Student: What kind of surface does the binder cover on this target?

Tutor: A mostly helical patch of a TfoX N-terminal domain-containing protein from Microbacterium, where leucines and aromatic rings lie among acidic side chains and arginines.

Student: Here is the target: MNERRAELADRIRAMLSGERVEQKRMFGSLAFMVDERLLVAAWGDGDLLVRVDPERSPELQLLPGARQAEMGAARRSMGPSWLSVDADAIADDDRLLFWIDVAREHHASR

And here is the starting minibinder, 81 residues long: SLREALKAFEKIEKIFARGKPLDKETKNEFKKLLENIPDAYNRYILQFFFGRFRRLAAKGKREQAEQILAAMRRILEKELQ

Computed backbone of the complex, before any changes:
């Protein structure tokens, strides 16, 4: 298990405590599911995978450390709803909280 | 200045503490706050948190709104260092 990924997962878990969240391990990531939809995941070397409003994705990608999430060896884009946020951009808990809340707002809007 | 941003934020905290609906005065103080934040990343985060704060307060979810204010205060205090 990647230690940085495990540490990020612990931080996410703490911020989501008291919520109905299911954790699932998938292909080297730890996903946090709400109503069977992915909210966020800890993946890579401690990067955050975030599900966002596709209409807000271009502006969110302007933030430092945020980029379109890519999957597999071919590095295929996962589409505008999926951003990866670098570990150093979320080292501060308030920055991690921001991205989790971005995901929460999208989840609530469906 | 960052001290002016903090003064504006503290007025927002006082308005919220009185239990009155958040209105034009709160928005005006937030505009003053934002004009005094040089970091673009922090400006975006503060704008996002202020929106959440207002929605939670409007729904009467005071504890959650207070948690958002606390996060905003921590961001502002780090900017002052």
């Amino acid at each position: 298990m990647n230690e940085r990924r495990a540490e990020l997962a612990d931080r996410i878990r703490a911020m989501l405590s008291g919520e109905r969240v299911e954790q699932k391990r998938m292909f080297g990531s730890l996903a946090f599911m709400v109503d069977e939809r992915l909210l966020v995941a800890a993946w890579g070397d401690g990067d955050l995978l975030v599900r966002v409003d596709p209409e807000r994705s271009p502006e969110l990608q302007l933030l430092p450390g945020a980029r379109q999430a890519e999957m597999g060896a071919a590095r295929r884009s996962m589409g505008p709803s999926w951003l990866s946020v670098d570990a150093d951009a979320i080292a501060d808990d308030d920055r991690l909280l921001f991205w989790i809340d971005v995901a929460r707002e999208h989840h609530a809007s469906r | 200045s960052l001290r002016e941003a903090l003064k504006a934020f503290e007025k927002i905290e006082k308005i919220f503490a009185r239990g009155k609906p958040l209105d034009k005065e709160t928005k005006n103080e937030f505009k003053k706050l934002l004009e005094n934040i040089p970091d673009a990343y922090n400006r975006y985060i503060l704008q996002f948190f202020f929106g959440r704060f207002r929605r939670l307060a409007a729904k009467g979810k005071r504890e959650q709104a207070e948690q958002i204010l606390a996060a905003m205060r921590r961001i502002l205090e780090k900017e002052l260092q």

How is each mutant judged?

Tutor: Against the parent, meaning the best design so far. All structures and outcomes here are computed, and none has been confirmed by experiment.

Student: What does Phe48 to Met do, in the binder's third helix?

Tutor: It ranks worse. A flat aromatic ring gives way to a flexible chain, but neither parent nor mutant is placed reliably on the target, so contacts cannot explain the drop.

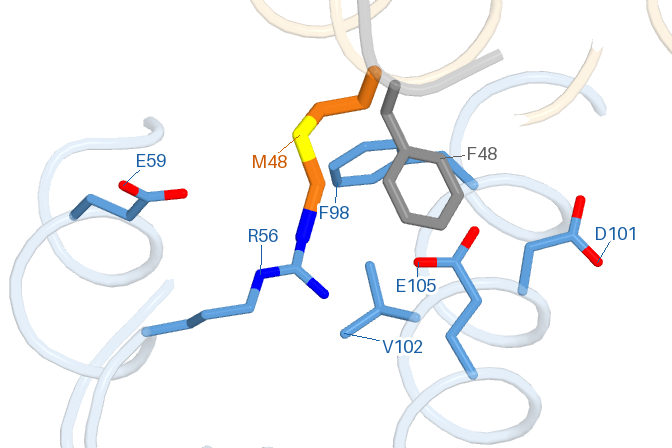
Binder Phe48 to Met, with the old side chain gray, the new one orange, and target Arg56, Glu59, Phe98, Asp101, Val102 and Glu105 blue. Throughout, dashed lines are the polar contacts of just the one model drawn; the text goes by what most predictions agree on, which may be fewer bonds.

Student: And Phe48 to Leu?

Tutor: Predicted affinity is lower. Leucine is hydrophobic too, so the ring itself may matter, though with both placements uncertain that is only a guess. Phe48 stays.

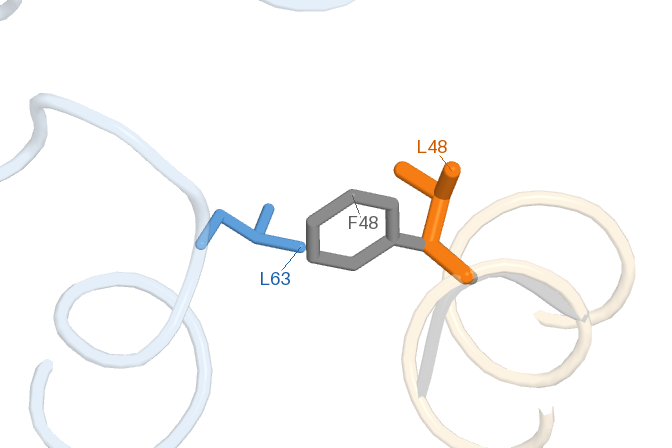
Binder Phe48 to Leu near target Leu63, with the old binder laid onto the new pose.

Student: What about Tyr41 to Glu, in the same helix?

Tutor: The predicted effect is negative. A large aromatic side chain becomes a smaller, charged one, but there is still no dependable complex in which to trace the consequences.

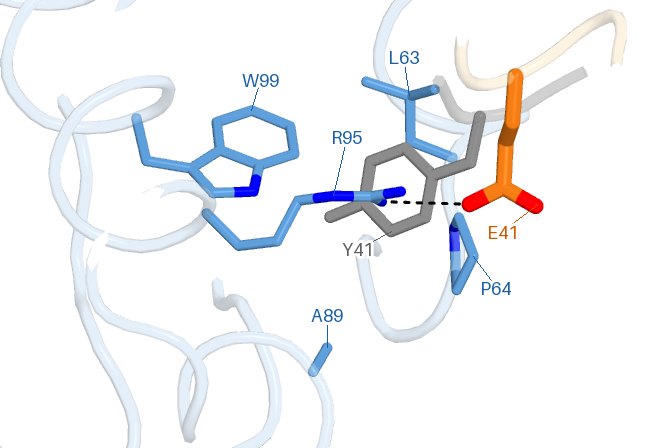
Binder Tyr41 to Glu, with target Leu63, Pro64, Ala89, Arg95 and Trp99.

Student: How does Ile45 to Met fare, one turn along?

Tutor: It ranks far better and becomes the parent. Where the starting design has no settled position, this mutant does, with binder Met45 lying against target Arg95 and Phe98. Isoleucine branches next to the backbone, while methionine is longer and more pliable, so it plausibly fits better along the phenylalanine ring and the arginine's hydrocarbon stem.

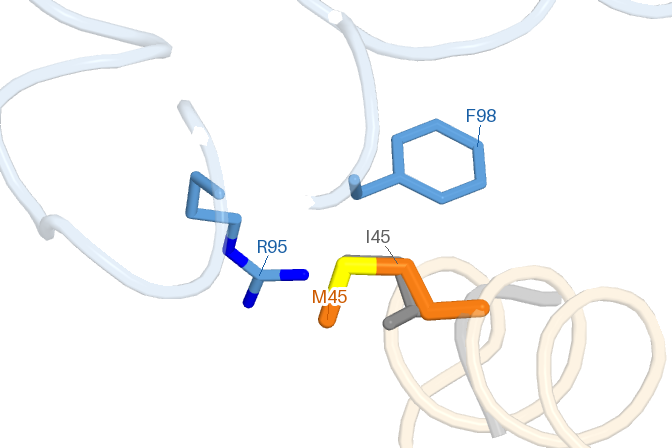
Binder Ile45 to Met beside target Arg95 and Phe98.

Student: What happens with Lys78 to Arg, in the binder's fourth helix?

Tutor: Predicted affinity is far lower. The parent's Lys78 forms salt bridges with target Asp92 and Asp94, while the mutant cannot be placed with confidence. The positive charge is retained, so the trouble may be arginine's longer reach or broader tip.

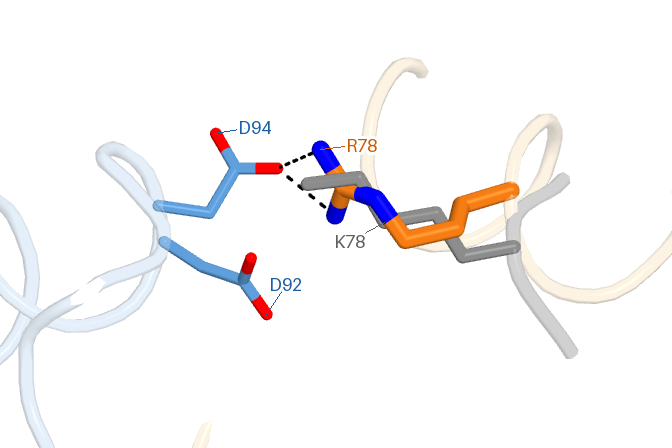
Binder Lys78 to Arg, with target Asp92 and Asp94.

Student: And Tyr41 to Val?

Tutor: That mutant is a much poorer predicted binder. In the parent, Tyr41 rests against target Leu63, Pro64 and Arg95 and hydrogen-bonds to Trp99. With valine, no reliable complex emerges. It is probably too short to span those residues, and it has no hydroxyl for the hydrogen bond.

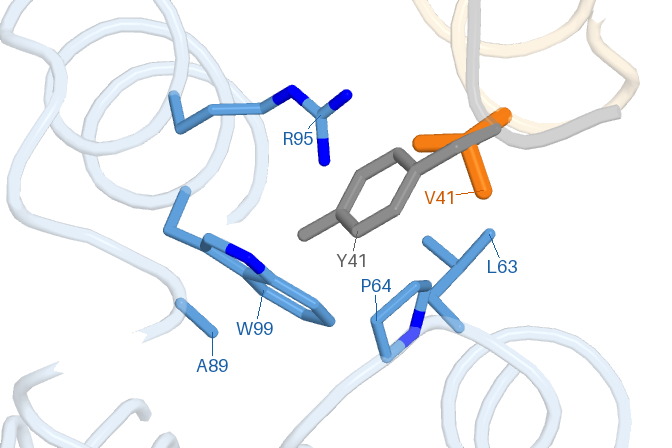
Binder Tyr41 to Val among target Leu63, Pro64, Ala89, Arg95 and Trp99.

Student: What of Thr26 to Ile, in the binder's second helix?

Tutor: It ranks worse. Neither residue makes lasting contact with the target, so the interface offers no explanation. Trading a small polar side chain for a hydrophobic one might affect the binder's own fold.

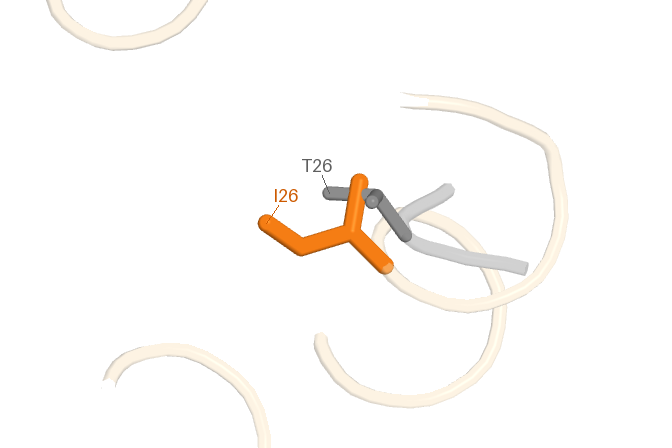
Binder Thr26 to Ile, with no target residue close enough to draw.

Student: How about Arg55 to Lys, in the binder's third helix?

Tutor: Predicted affinity is lower. Both side chains form a salt bridge with target Glu105, so the pairing alone does not account for the difference. Arginine's flat guanidinium group can offer a carboxylate a pair of hydrogen bonds, which may suit this site better than lysine's amine.

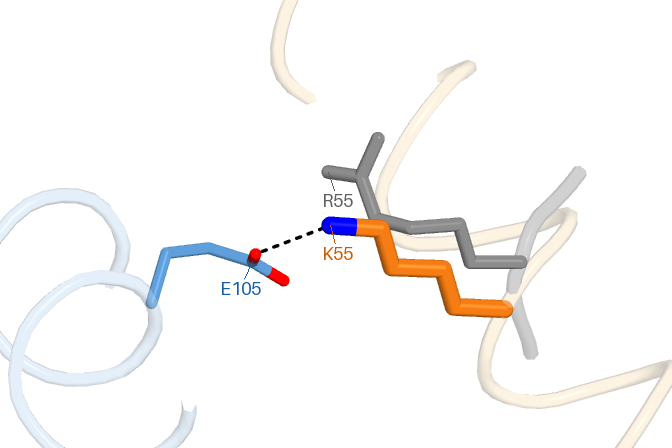
Binder Arg55 to Lys beside target Glu105.

Student: What does Tyr44 to Arg do, in that helix?

Tutor: The predicted effect is strongly negative. Binder Tyr44 hydrogen-bonds to target Arg56 and Glu59 and nestles against Glu59, Leu60, Leu63 and Phe98. Arginine instead touches only target Leu62 and Leu63. Elsewhere, binder Phe48 loses contact with target Asp101, and binder Arg55 ends up near the similarly charged target Arg56. Tyrosine seems to suit a hydrophobic patch with a polar rim, and replacing it appears to disturb its neighbours too.

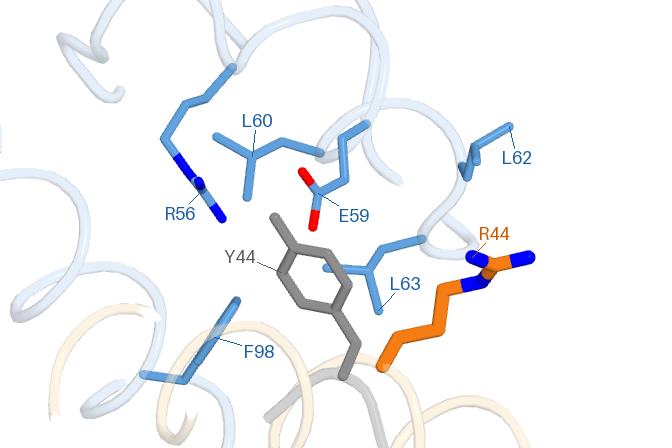
Binder Tyr44 to Arg, with target Arg56, Glu59, Leu60, Leu62, Leu63 and Phe98.

Student: And Phe48 to Val?

Tutor: It ranks far worse. The parent's Phe48 lies across target Phe98, Asp101, Val102 and Glu105, whereas the mutant's position is uncertain. Valine probably cannot cover that stretch of helix as a broad ring does, which also fits the methionine and leucine results in the starting design.

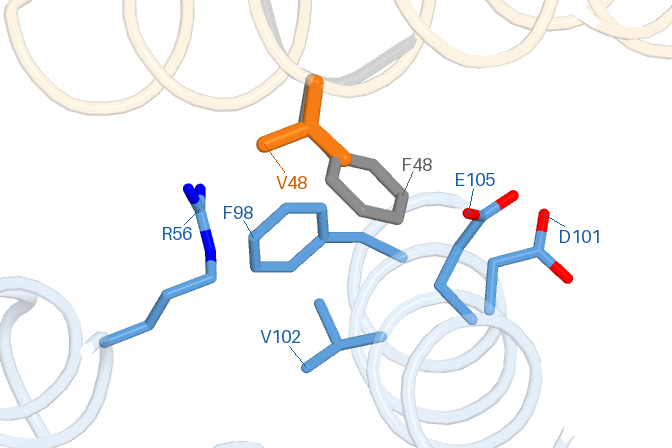
Binder Phe48 to Val laid onto the parent's pose, with target Arg56, Phe98, Asp101, Val102 and Glu105.

Student: What about Phe48 to Pro?

Tutor: Predicted affinity is much lower. The ring that meets target Phe98 and its neighbours is gone, and no trustworthy arrangement remains. Proline also lacks the backbone hydrogen that a helix uses for bonding, so it may distort the binder's third helix as well.

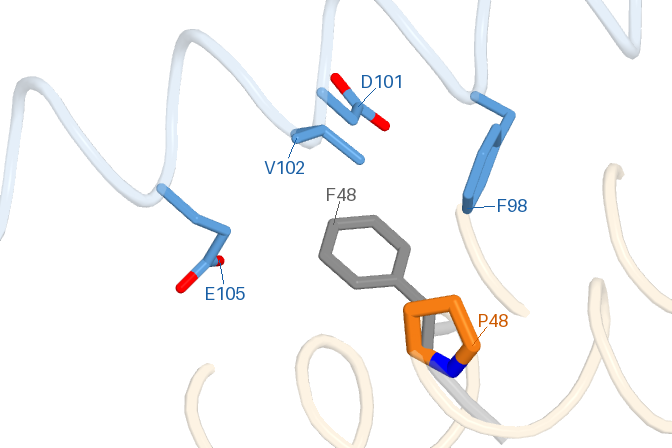
Binder Phe48 to Pro laid onto the parent's pose, with target Phe98, Asp101, Val102 and Glu105.

Student: How does Met45 to Tyr turn out?

Tutor: It is a far poorer predicted binder. Methionine sits against target Arg95 and Phe98, but with tyrosine the binder finds no clear seat. Taken with the original isoleucine, this suggests a space that accepts a slender, flexible chain more readily than a branch or a rigid ring.

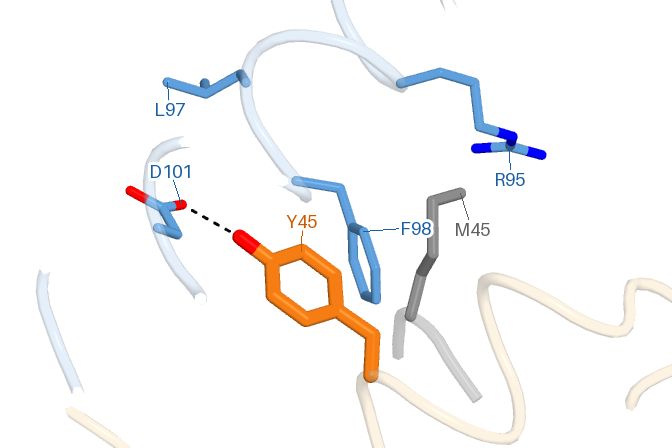
Binder Met45 to Tyr, with target Arg95, Leu97, Phe98 and Asp101.

Student: And Tyr44 to His?

Tutor: This mutant ranks far worse. Its placement is too doubtful to assign new contacts. Histidine is aromatic, but smaller and more polar than tyrosine, so it may fail to cover target Leu60, Leu63 and Phe98 while also reaching Arg56 and Glu59.

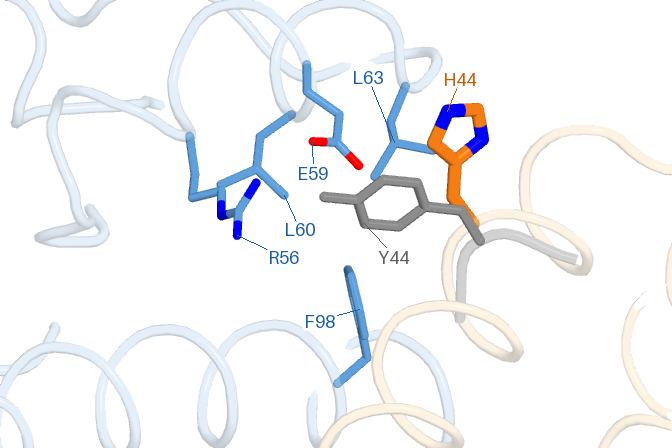
Binder Tyr44 to His among target Arg56, Glu59, Leu60, Leu63 and Phe98.

Student: What does Tyr41 to Glu do now that the parent carries Met45?

Tutor: Its predicted effect is large and negative. The ring that meets target Leu63, Pro64 and Arg95 is removed, along with tyrosine's hydrogen bond to Trp99, and the complex becomes uncertain. Glutamate could in principle pair with target Arg95, but a charge is apparently no substitute for that packing.

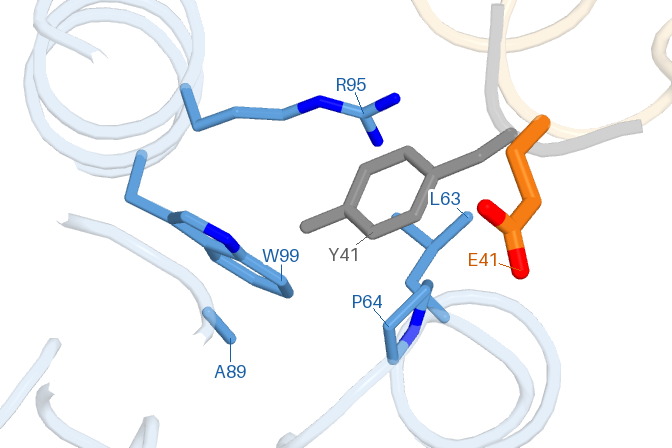
Binder Tyr41 to Glu beside target Leu63, Pro64, Ala89, Arg95 and Trp99.

Student: What about Lys32 to Arg, in the binder's second helix?

Tutor: Predicted affinity is far higher, and this mutant becomes the parent, with Met45 retained. Neither lysine nor arginine touches the target consistently here, and binder Lys78 even loses its salt bridge to target Asp94, so the contacts do not explain the gain. Arginine might steady the binder's own helices, but that is speculation.

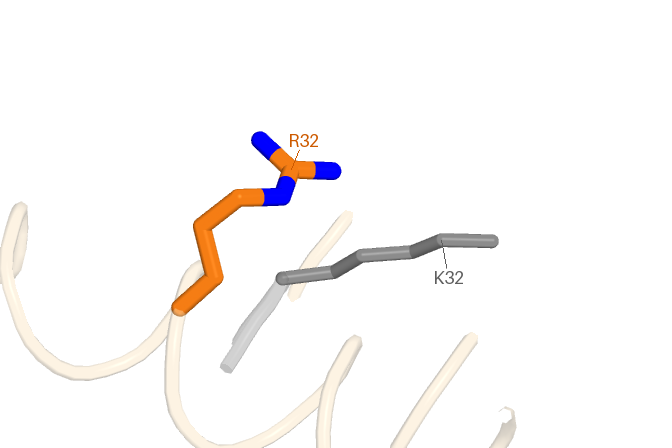
Binder Lys32 to Arg, with the old binder laid onto the new pose and no target residue near enough to draw.

Student: And Tyr41 to Val on this parent?

Tutor: It ranks far worse. Tyrosine still leans on target Leu63, Pro64 and Arg95 and hydrogen-bonds to Trp99, and valine again leaves the binder without a convincing position. Binder Arg32 does not appear to make up for the missing ring and hydroxyl.

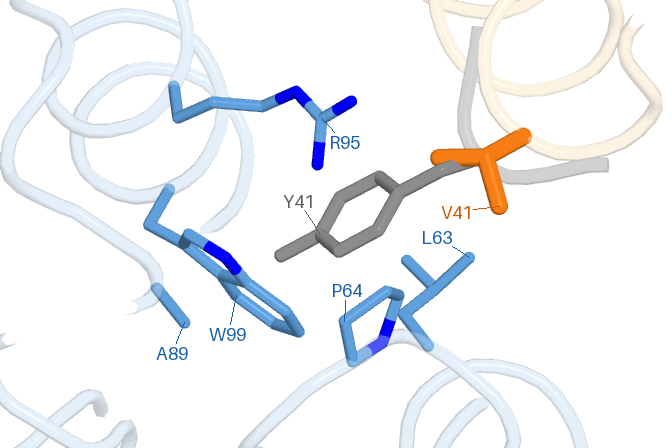
Binder Tyr41 to Val, with target Leu63, Pro64, Ala89, Arg95 and Trp99.

Student: Which design is best overall?

Tutor: The one carrying Ile45 to Met and Lys32 to Arg. It ranks far better than the start, and its interface is predicted with confidence. Its sequence is: SLREALKAFEKIEKIFARGKPLDKETKNEFKRLLENIPDAYNRYMLQFFFGRFRRLAAKGKREQAEQILAAMRRILEKELQ

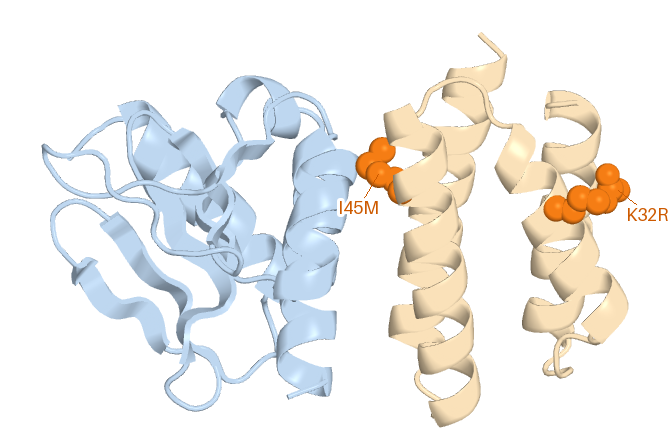
The whole final complex, with the target pale blue, the binder pale orange, and the changed binder side chains, Arg32 and Met45, as orange spheres.

Student: So what does this target want from a binder?

Tutor: The predictions favor a helix that gathers hydrophobic side chains around target Phe98, as binder Tyr44, Met45, Phe48 and Phe49 do. Among the residues tried, they prefer flexible methionine at binder position 45, phenylalanine at 48, and tyrosines at 41 and 44, which combine ring packing with hydrogen bonds to target Trp99 and Glu59, respectively.

Around that core, they favor positive charges facing the target's acids. Binder Arg55 pairs with target Glu105 and binder Lys78 with target Asp92. Binder Arg74 bridges to target Asp94, and binder Arg52 to target Asp101 and Glu105, despite the nearby target Arg104. The roles of binder Phe49, Arg52 and Arg74 rest on modelled contacts alone, since no mutant changes them. Away from the interface, arginine is preferred to lysine at binder position 32, and threonine to isoleucine at 26, for reasons that remain unclear.

The predictions argue against smaller or charged replacements for the binder's two tyrosines, losing the ring at 48, and isoleucine or tyrosine at 45. They also warn against treating lysine and arginine as interchangeable: predicted affinity is higher with arginine at 55, but with lysine at 78.